# Fitting a helical minibinder to a HEPN domain

The starting design is a 63-residue minibinder that lays two helices against a HEPN domain protein from the Terrabacteria group. Every structure and binding effect described here is inferred by computation rather than observed.

Target sequence: MGEQYRGFLYAAYKDKLTVEALLPDAETHSESIAFHSQQMAEKVMKEVFVQNAVVPPKTHAVDDLLAAASEKGWVKASSEAVQAAHSLSMHAVVARYAECPDITRGEALQAVAHANVIADMVGASGYDVVRIESDIHLLRQEGDASKPDSDSDPKGSCGV

Starting binder sequence: PSEAERKKLLEQLDQLVESFEAIMEMYSEPAAYYGEEAEEAADAEYFMIFMYILNRLLKALNQ

Predicted structure:
Amino acid sequence: MGEQYRGFLYAAYKDKLTVEALLPDAETHSESIAFHSQQMAEKVMKEVFVQNAVVPPKTHAVDDLLAAASEKGWVKASSEAVQAAHSLSMHAVVARYAECPDITRGEALQAVAHANVIADMVGASGYDVVRIESDIHLLRQEGDASKPDSDSDPKGSCGV
Amino acid sequence: PSEAERKKLLEQLDQLVESFEAIMEMYSEPAAYYGEEAEEAADAEYFMIFMYILNRLLKALNQ
Repeated sequence: MGEQYRGFLYAAYKDKLTVEALLPDAETHSESIAFHSQQMAEKVMKEVFVQNAVVPPKTHAVDDLLAAASEKGWVKASSEAVQAAHSLSMHAVVARYAECPDITRGEALQAVAHANVIADMVGASGYDVVRIESDIHLLRQEGDASKPDSDSDPKGSCGV
Repeated sequence: PSEAERKKLLEQLDQLVESFEAIMEMYSEPAAYYGEEAEEAADAEYFMIFMYILNRLLKALNQ
């Protein structure tokens, strides 16, 4: 049989590249960034199953994958990783909740950070992983190089 | 492989078959409910995953 199995880690690498390509304009691409960050984490988790000789369950829920892998003792999930998995799983559900509001740039960057929490936890458990190179400073450009003293201006208005 | 290693590999083979059977025995409706319109392609991908793991286990048993 010709070798065509590329594995979930290869697919996760493609998600990583997609997020990295979109990050310079994260406000415009916020939903795609969150989606592909969730996809990367999902595939990193599914590769853990493959490495343990188990066909992964058909789910997009990163928290379910983490719980199953942790129960088997394949990974050691910190509370930070559990929280990241819960947050990422909400991004996978968005399509079912059609009234969900638009994702902010901040929420997209949080999804990137949470995907990296999952990847780092899996890597610390002894598996090969990928992670997103997310330099938030480069994403905003060097516009803040002037070091504004804006700590005296709390943005406290809460419309929505 | 040692007798203990062989026993572990056979247990992994049982787990592999069980996990694949669970995937193939999902009698719930197609993934279209979850927005996965390429259910046929997903099944082919899961068969490729199964074959990959199976071949790895058989190679280890034949060592």

The binder's first helix follows a target loop running from A53 to K58. Binder Q12 rests on target A53, S19 hydrogen-bonds to the backbone of target V55, and F20, I23 and M26 lie farther along the loop. From the second helix, Y46, F50, I53 and L57 meet the same loop, while I49 and Y52 between them cover target Y5, F8 and V50.

## 1. Position 53

With I to Y at position 53 installed, the binder is predicted to prove far inferior to the starting design. Binder I53 sits against target V50 and A53, whereas the tyrosine design finds no reliable pose. This small hydrophobic patch probably cannot accommodate a long ring with a polar tip.

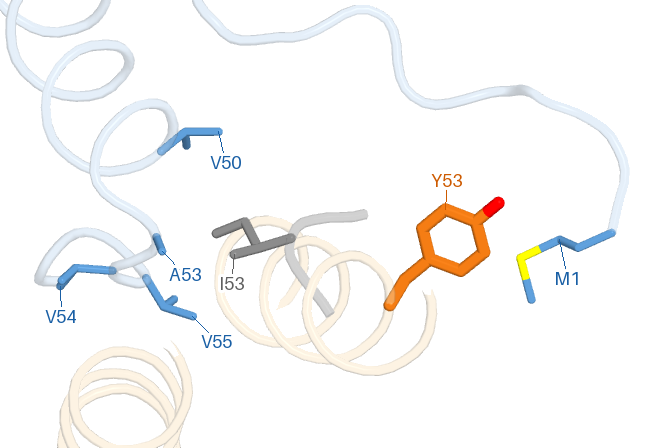
I to Y at position 53, laid onto the earlier pose near target V50, A53 and V55, with the old side chain gray, the new one orange and target residues blue. Here and below, any dashes link polar atoms that lie close in one sampled model; the discussion ignores those that don't recur across predictions.

## 2. Positions 20, 45 and 52

The predicted effect of F to L at position 20, E to Y at position 45 and Y to W at position 52 is strongly negative. Beforehand, binder F20 touches target V55, E45 grazes target F8, and Y52 lies on target Y5 and V50. Afterward the binder cannot be placed with confidence. The larger rings may crowd the interface, but no single replacement can be blamed.

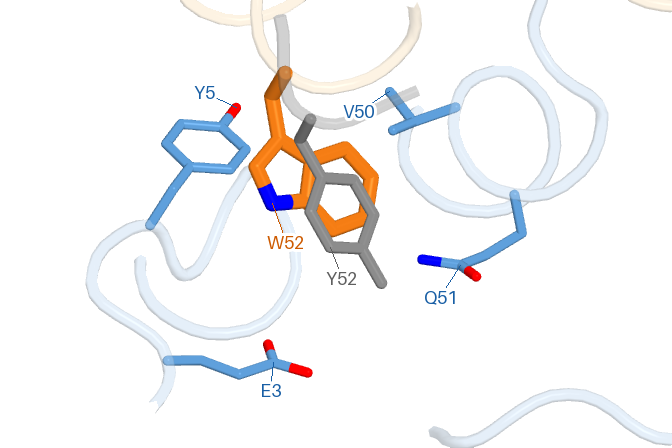
Y to W at position 52, with target Y5, V50 and Q51.

## 3. Positions 19, 20 and 34

With S to V at position 19, F to M at position 20 and Y to F at position 34, the binder is expected to bind far less tightly. No dependable pose emerges. Binder Y34 has no lasting target contact, so suspicion falls on the other two, which adjoin target V55. Valine, in particular, lacks the hydroxyl that serine offers to that residue's backbone.

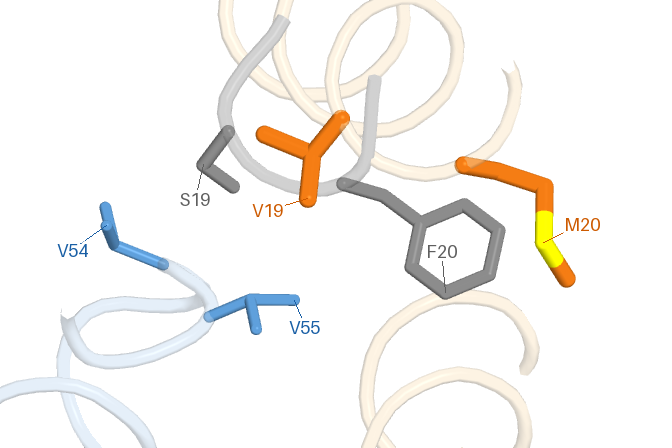
S to V at position 19 and F to M at position 20, with target V54 and V55.

## 4. Position 46

With Y to Q at position 46 installed, the binder is predicted to prove roughly equivalent. Glutamine keeps the tyrosine's contacts with target V55 and K58 but loses P56. Binder S19 and F20 release target V55, hydrogen bond included, while I23, I49 and I53 close on it, perhaps compensating. The starting design remains the running best.

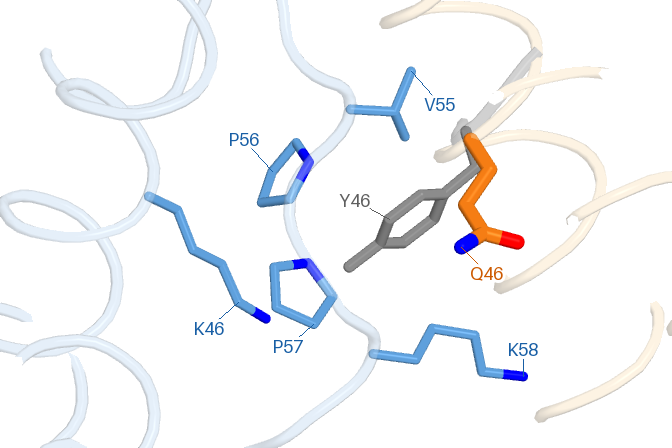
Y to Q at position 46, with target K46, V55, P56 and K58.

## 5. Positions 20, 39 and 48

The computed effect of F to Y at position 20, E to Q at position 39 and M to E at position 48 is about neutral. Binder Y20 meets target V55 as phenylalanine does, position 39 stays clear, and position 48 only brushes target Y5 either way. Binder I23 and I53 gain target V55, while M26 loses target K58. None of the replacements is kept.

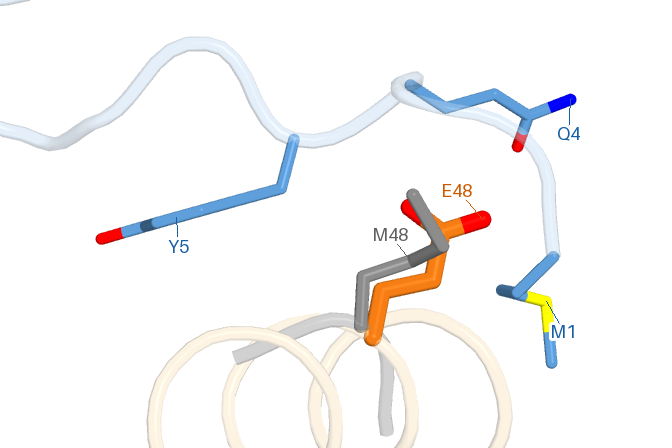
M to E at position 48, with target M1, Q4 and Y5.

## 6. Positions 19, 20 and 36

With S to V at position 19, F to L at position 20 and E to L at position 36, the binder is expected to bind much more weakly. Its placement becomes uncertain. Binder E36 makes no sustained target contact, so, as in design 3, the likelier cause is the altered pair beside target V55.

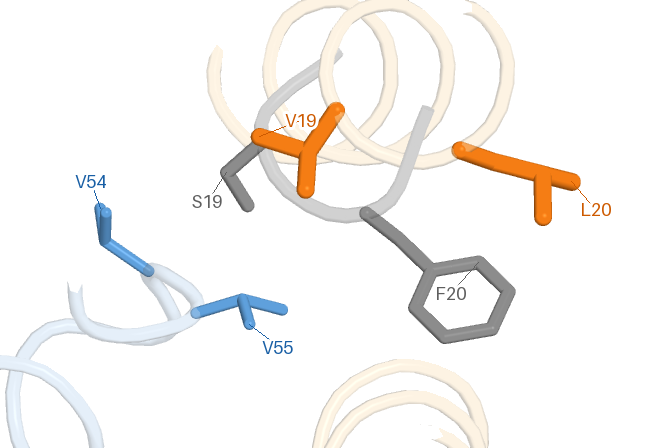
S to V at position 19 and F to L at position 20, with target V54 and V55.

## 7. Position 36

With E to H at position 36 installed, the modelled binder is about as good as before. Neither side chain engages the target steadily, which probably explains why the lost charge matters little. The running best is unchanged.

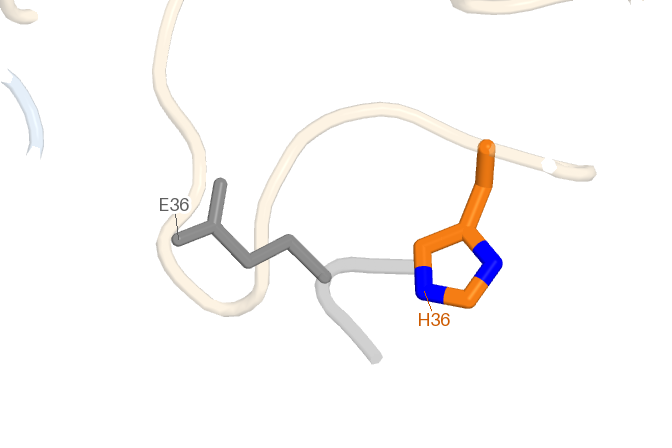
E to H at position 36, with the old binder laid onto the new pose and no target residue close enough to draw.

## 8. Position 23

The predicted effect of I to A at position 23 is strongly positive. Isoleucine presses on target P57 and K58, whereas alanine merely skims V55, P56 and K58. Meanwhile, binder M26 gains target P57 and binder I53 gains target V55. Removing a branched side chain apparently lets the loop settle better against both helices. This design becomes the running best.

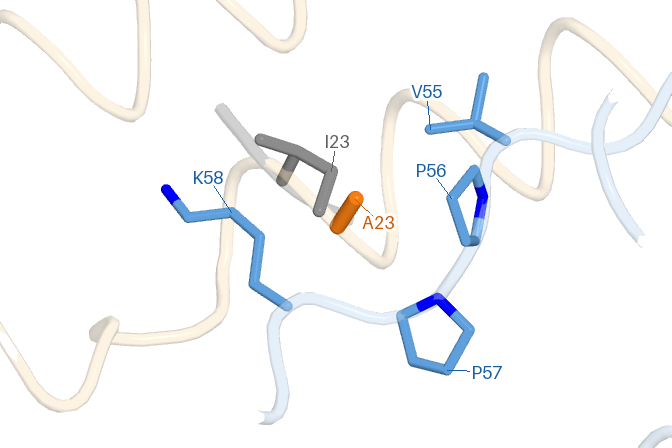
I to A at position 23, with target V55, P56, P57 and K58.

## 9. Position 16

With L to A at position 16, the binder is expected to bind about as tightly as the running best. Both side chains only graze target A53 and V55, so trimming seems neither to cost packing nor to relieve crowding. Leucine stays.

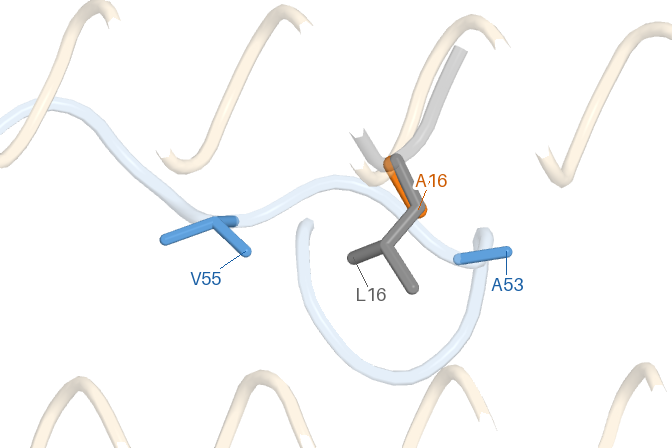
L to A at position 16, with target A53 and V55.

## 10. Positions 19, 29 and 52

With S to M at position 19, E to L at position 29 and Y to W at position 52 installed, the binder is predicted to prove far inferior. All three original residues touch the target: S19 at V54 and V55, E29 at H60, and Y52 at Y5 and V50. The new design has no trustworthy pose. Tryptophan recurs from design 2, though again alongside other suspects.

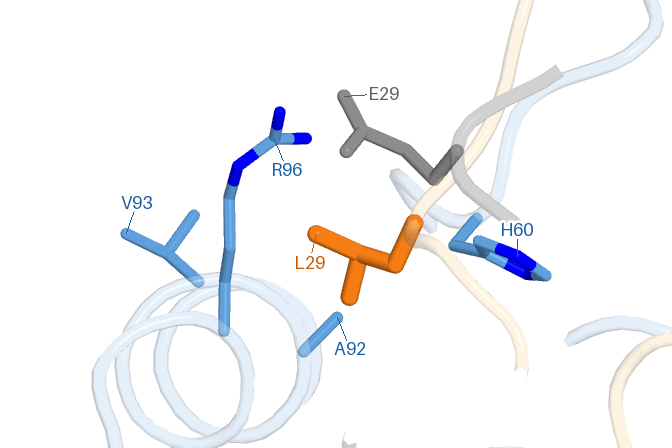
E to L at position 29, with target H60, V93 and R96.

## 11. Positions 19, 33 and 48

The computed effect of S to M at position 19, Y to W at position 33 and M to Y at position 48 is strongly negative. In the running best, binder M48 leans on target Y5, while Y33 has no steady partner. The variant cannot be positioned reliably. Every design that replaces S19 has fared this way, suggesting a need for a small polar residue, although none tests it alone.

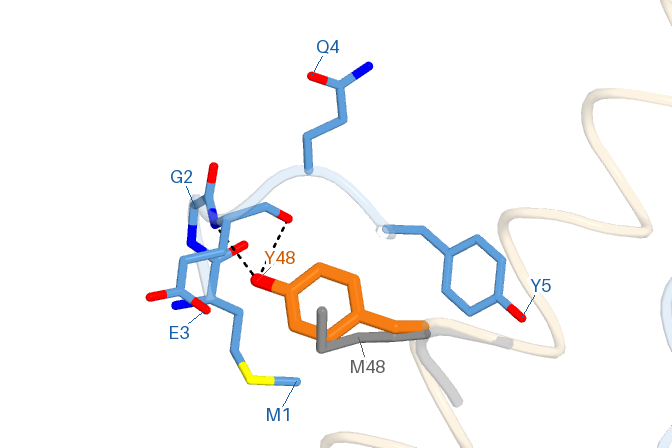
M to Y at position 48, with target M1, Q4 and Y5.

## 12. Position 46

With Y to F at position 46, the binder is expected to bind far less tightly. In the running best, binder Y46 hydrogen-bonds to target K46 and the backbone of target P57. Phenylalanine still lies against the loop but forms neither bond, and a new bond from binder Q15 to the backbone of target N52 does not make up the loss. Since glutamine is tolerated in the starting design, a polar tip may matter more here than the ring.

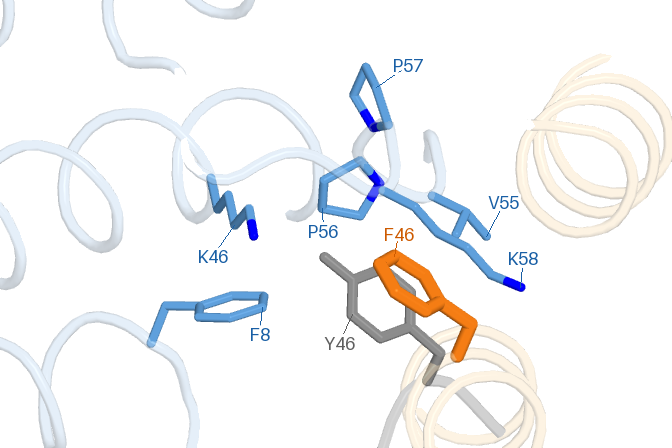
Y to F at position 46, with target K46, V55, P57 and K58.

## 13. Position 26

With M to Y at position 26 installed, the binder is predicted to prove about equivalent. Methionine rests on target P57 and K58, while tyrosine holds no steady contact, so this packing appears dispensable. The replacement is not carried forward.

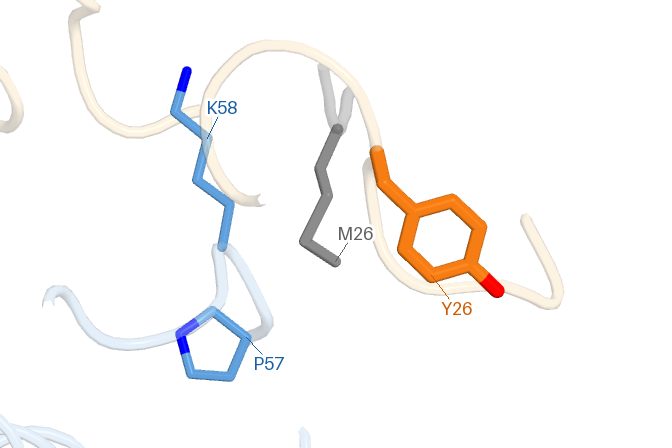
M to Y at position 26, with target P57 and K58.

## 14. Positions 13, 30 and 42

The predicted effect of L to M at position 13, P to E at position 30 and A to V at position 42 is positive. None of the old residues touches the target consistently, nor does M13. Binder E30, however, lies against target H60 and hydrogen-bonds to it, and V42 reaches target K58, whose long hydrocarbon stem suits valine. Either addition could help, and all three replacements enter the running best.

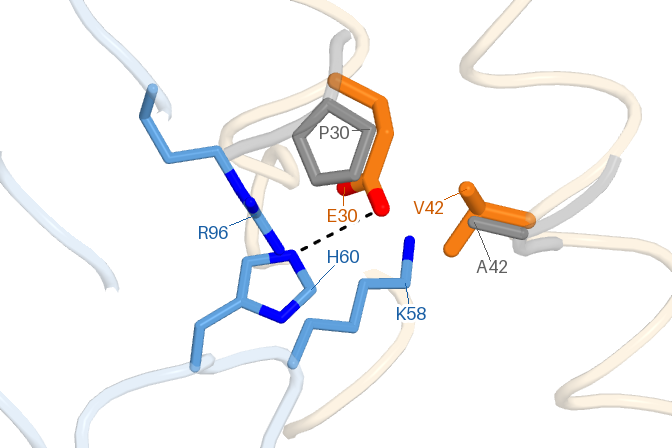
P to E at position 30 and A to V at position 42, with target K58, H60 and R96.

## 15. Positions 11, 20 and 26

With E to A at position 11, F to Y at position 20 and M to Q at position 26, the binder is expected to bind about as tightly. Position 11 remains out of contact, and Y20 keeps target V55. Binder Q26 preserves methionine's contacts and adds a hydrogen bond to the backbone of target K58, perhaps only replacing one with water. The running best stands.

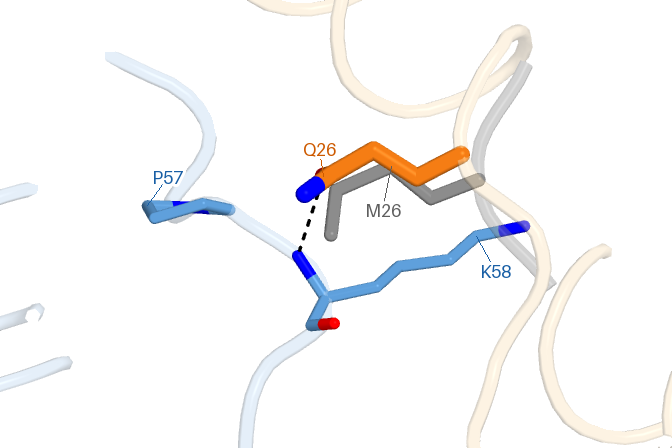
M to Q at position 26, with target P57 and K58.

## 16. Positions 39, 43 and 59

With E to R at position 39, D to E at position 43 and K to Q at position 59 installed, the binder is predicted to prove superior. Binder E39 and D43 form salt bridges with target K58, yet none of the new residues holds a steady target contact.

The pose shifts. Binder L16 now packs against target A53, their backbones hydrogen-bonded, and binder Y27 meets target P57. Binder S19 and F20 stop packing on target V55, and M26 leaves target P57. The new seating may outweigh the lost salt bridges, though the contacts do not show which replacement causes it. This design becomes the running best.

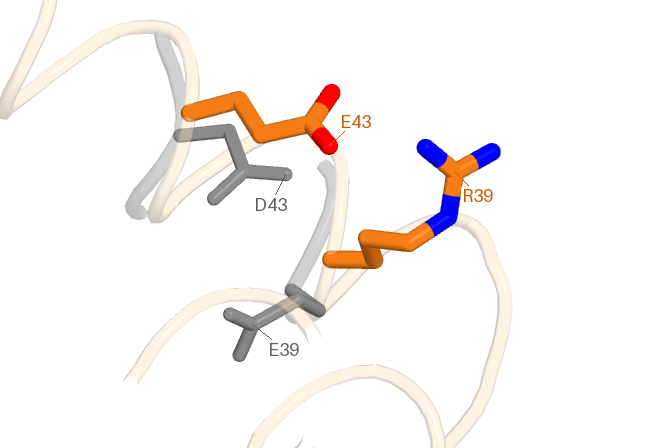
E to R at position 39 and D to E at position 43, with the old binder laid onto the new pose and no target residue close enough to draw.

## 17. Positions 46, 48 and 56

The computed effect of Y to F at position 46, M to Q at position 48 and R to T at position 56 is strongly negative. Binder F46 retains only target V55, losing tyrosine's hydrogen bonds to the backbone of target P56 and K58. Binder Q48 leaves target Y5, and T56 lacks arginine's bond to target Q51. The backbone bond from binder L16 also disappears. Design 12 implicates the missing hydroxyl, but the other losses may contribute.

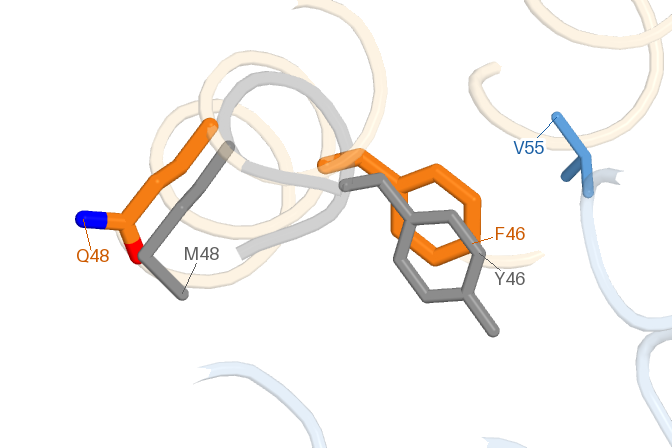
Y to F at position 46 and M to Q at position 48, with the old binder laid onto the new pose, beside target V55.

## 18. Positions 12, 49 and 56

With Q to K at position 12, I to V at position 49 and R to H at position 56, the binder is expected to bind much more weakly. Binder K12 only brushes target A53, the shorter V49 keeps target F8 but loses V55, and H56 makes no bond to target Q51. Each replacement thins the interface, and their shares cannot be separated.

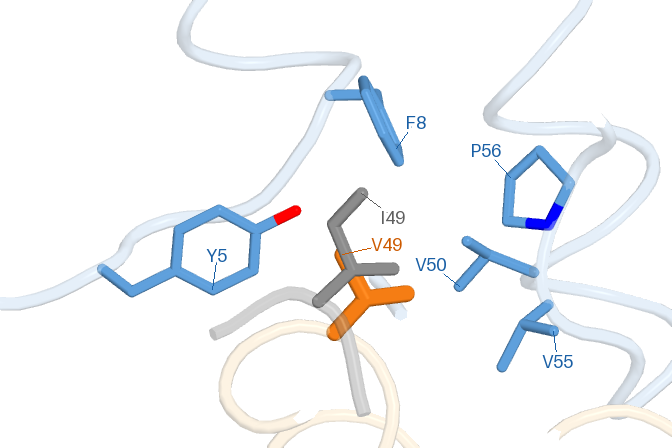
I to V at position 49, with target Y5, F8 and V55.

## What the target wants

The overall best is design 16, which accumulates the replacements of designs 8, 14 and 16. It has a confidently modelled interface and is predicted to bind far better than the starting design.

Final binder sequence: PSEAERKKLLEQMDQLVESFEAAMEMYSEEAAYYGEEAREAVEAEYFMIFMYILNRLLQALNQ

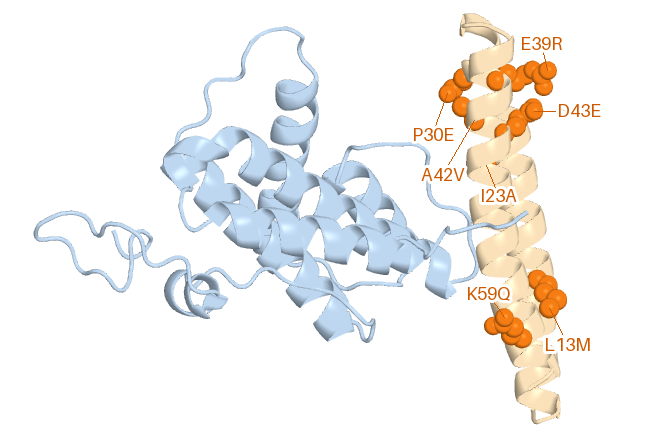
The whole final complex, with the target pale blue, the binder pale orange and side chains that differ from the start as orange spheres.

The predictions favor a binder that meets the exposed backbone of the target's N52 to K58 stretch with hydrogen bonds. Binder Q15, S19, Y27 and Y46 supply these, together with the backbone of L16. Position 46 appears to need a polar tip, preferably tyrosine's, and position 19 probably a small one such as serine's. Position 23 does best with alanine, which seems to leave the loop room.

Beside the loop, the predictions favor closely fitted packing. Binder I49 spans target F8 and V55, I53 covers target V50, A53 and V55, and M48 and Y52 lie on target Y5. Binder Q12 on target A53 and the long reach of R56 to target Q51 complete the interface, although neither is tested alone. Salt bridges to target K58 appear optional.

The clearest choices to avoid are tyrosine at position 53, phenylalanine at 46 and the bulk of isoleucine at 23. Larger hydrophobic residues at 19, tryptophan at 52, valine at 49 and shorter residues at 56 are also disfavored, though only on the evidence of combined replacements.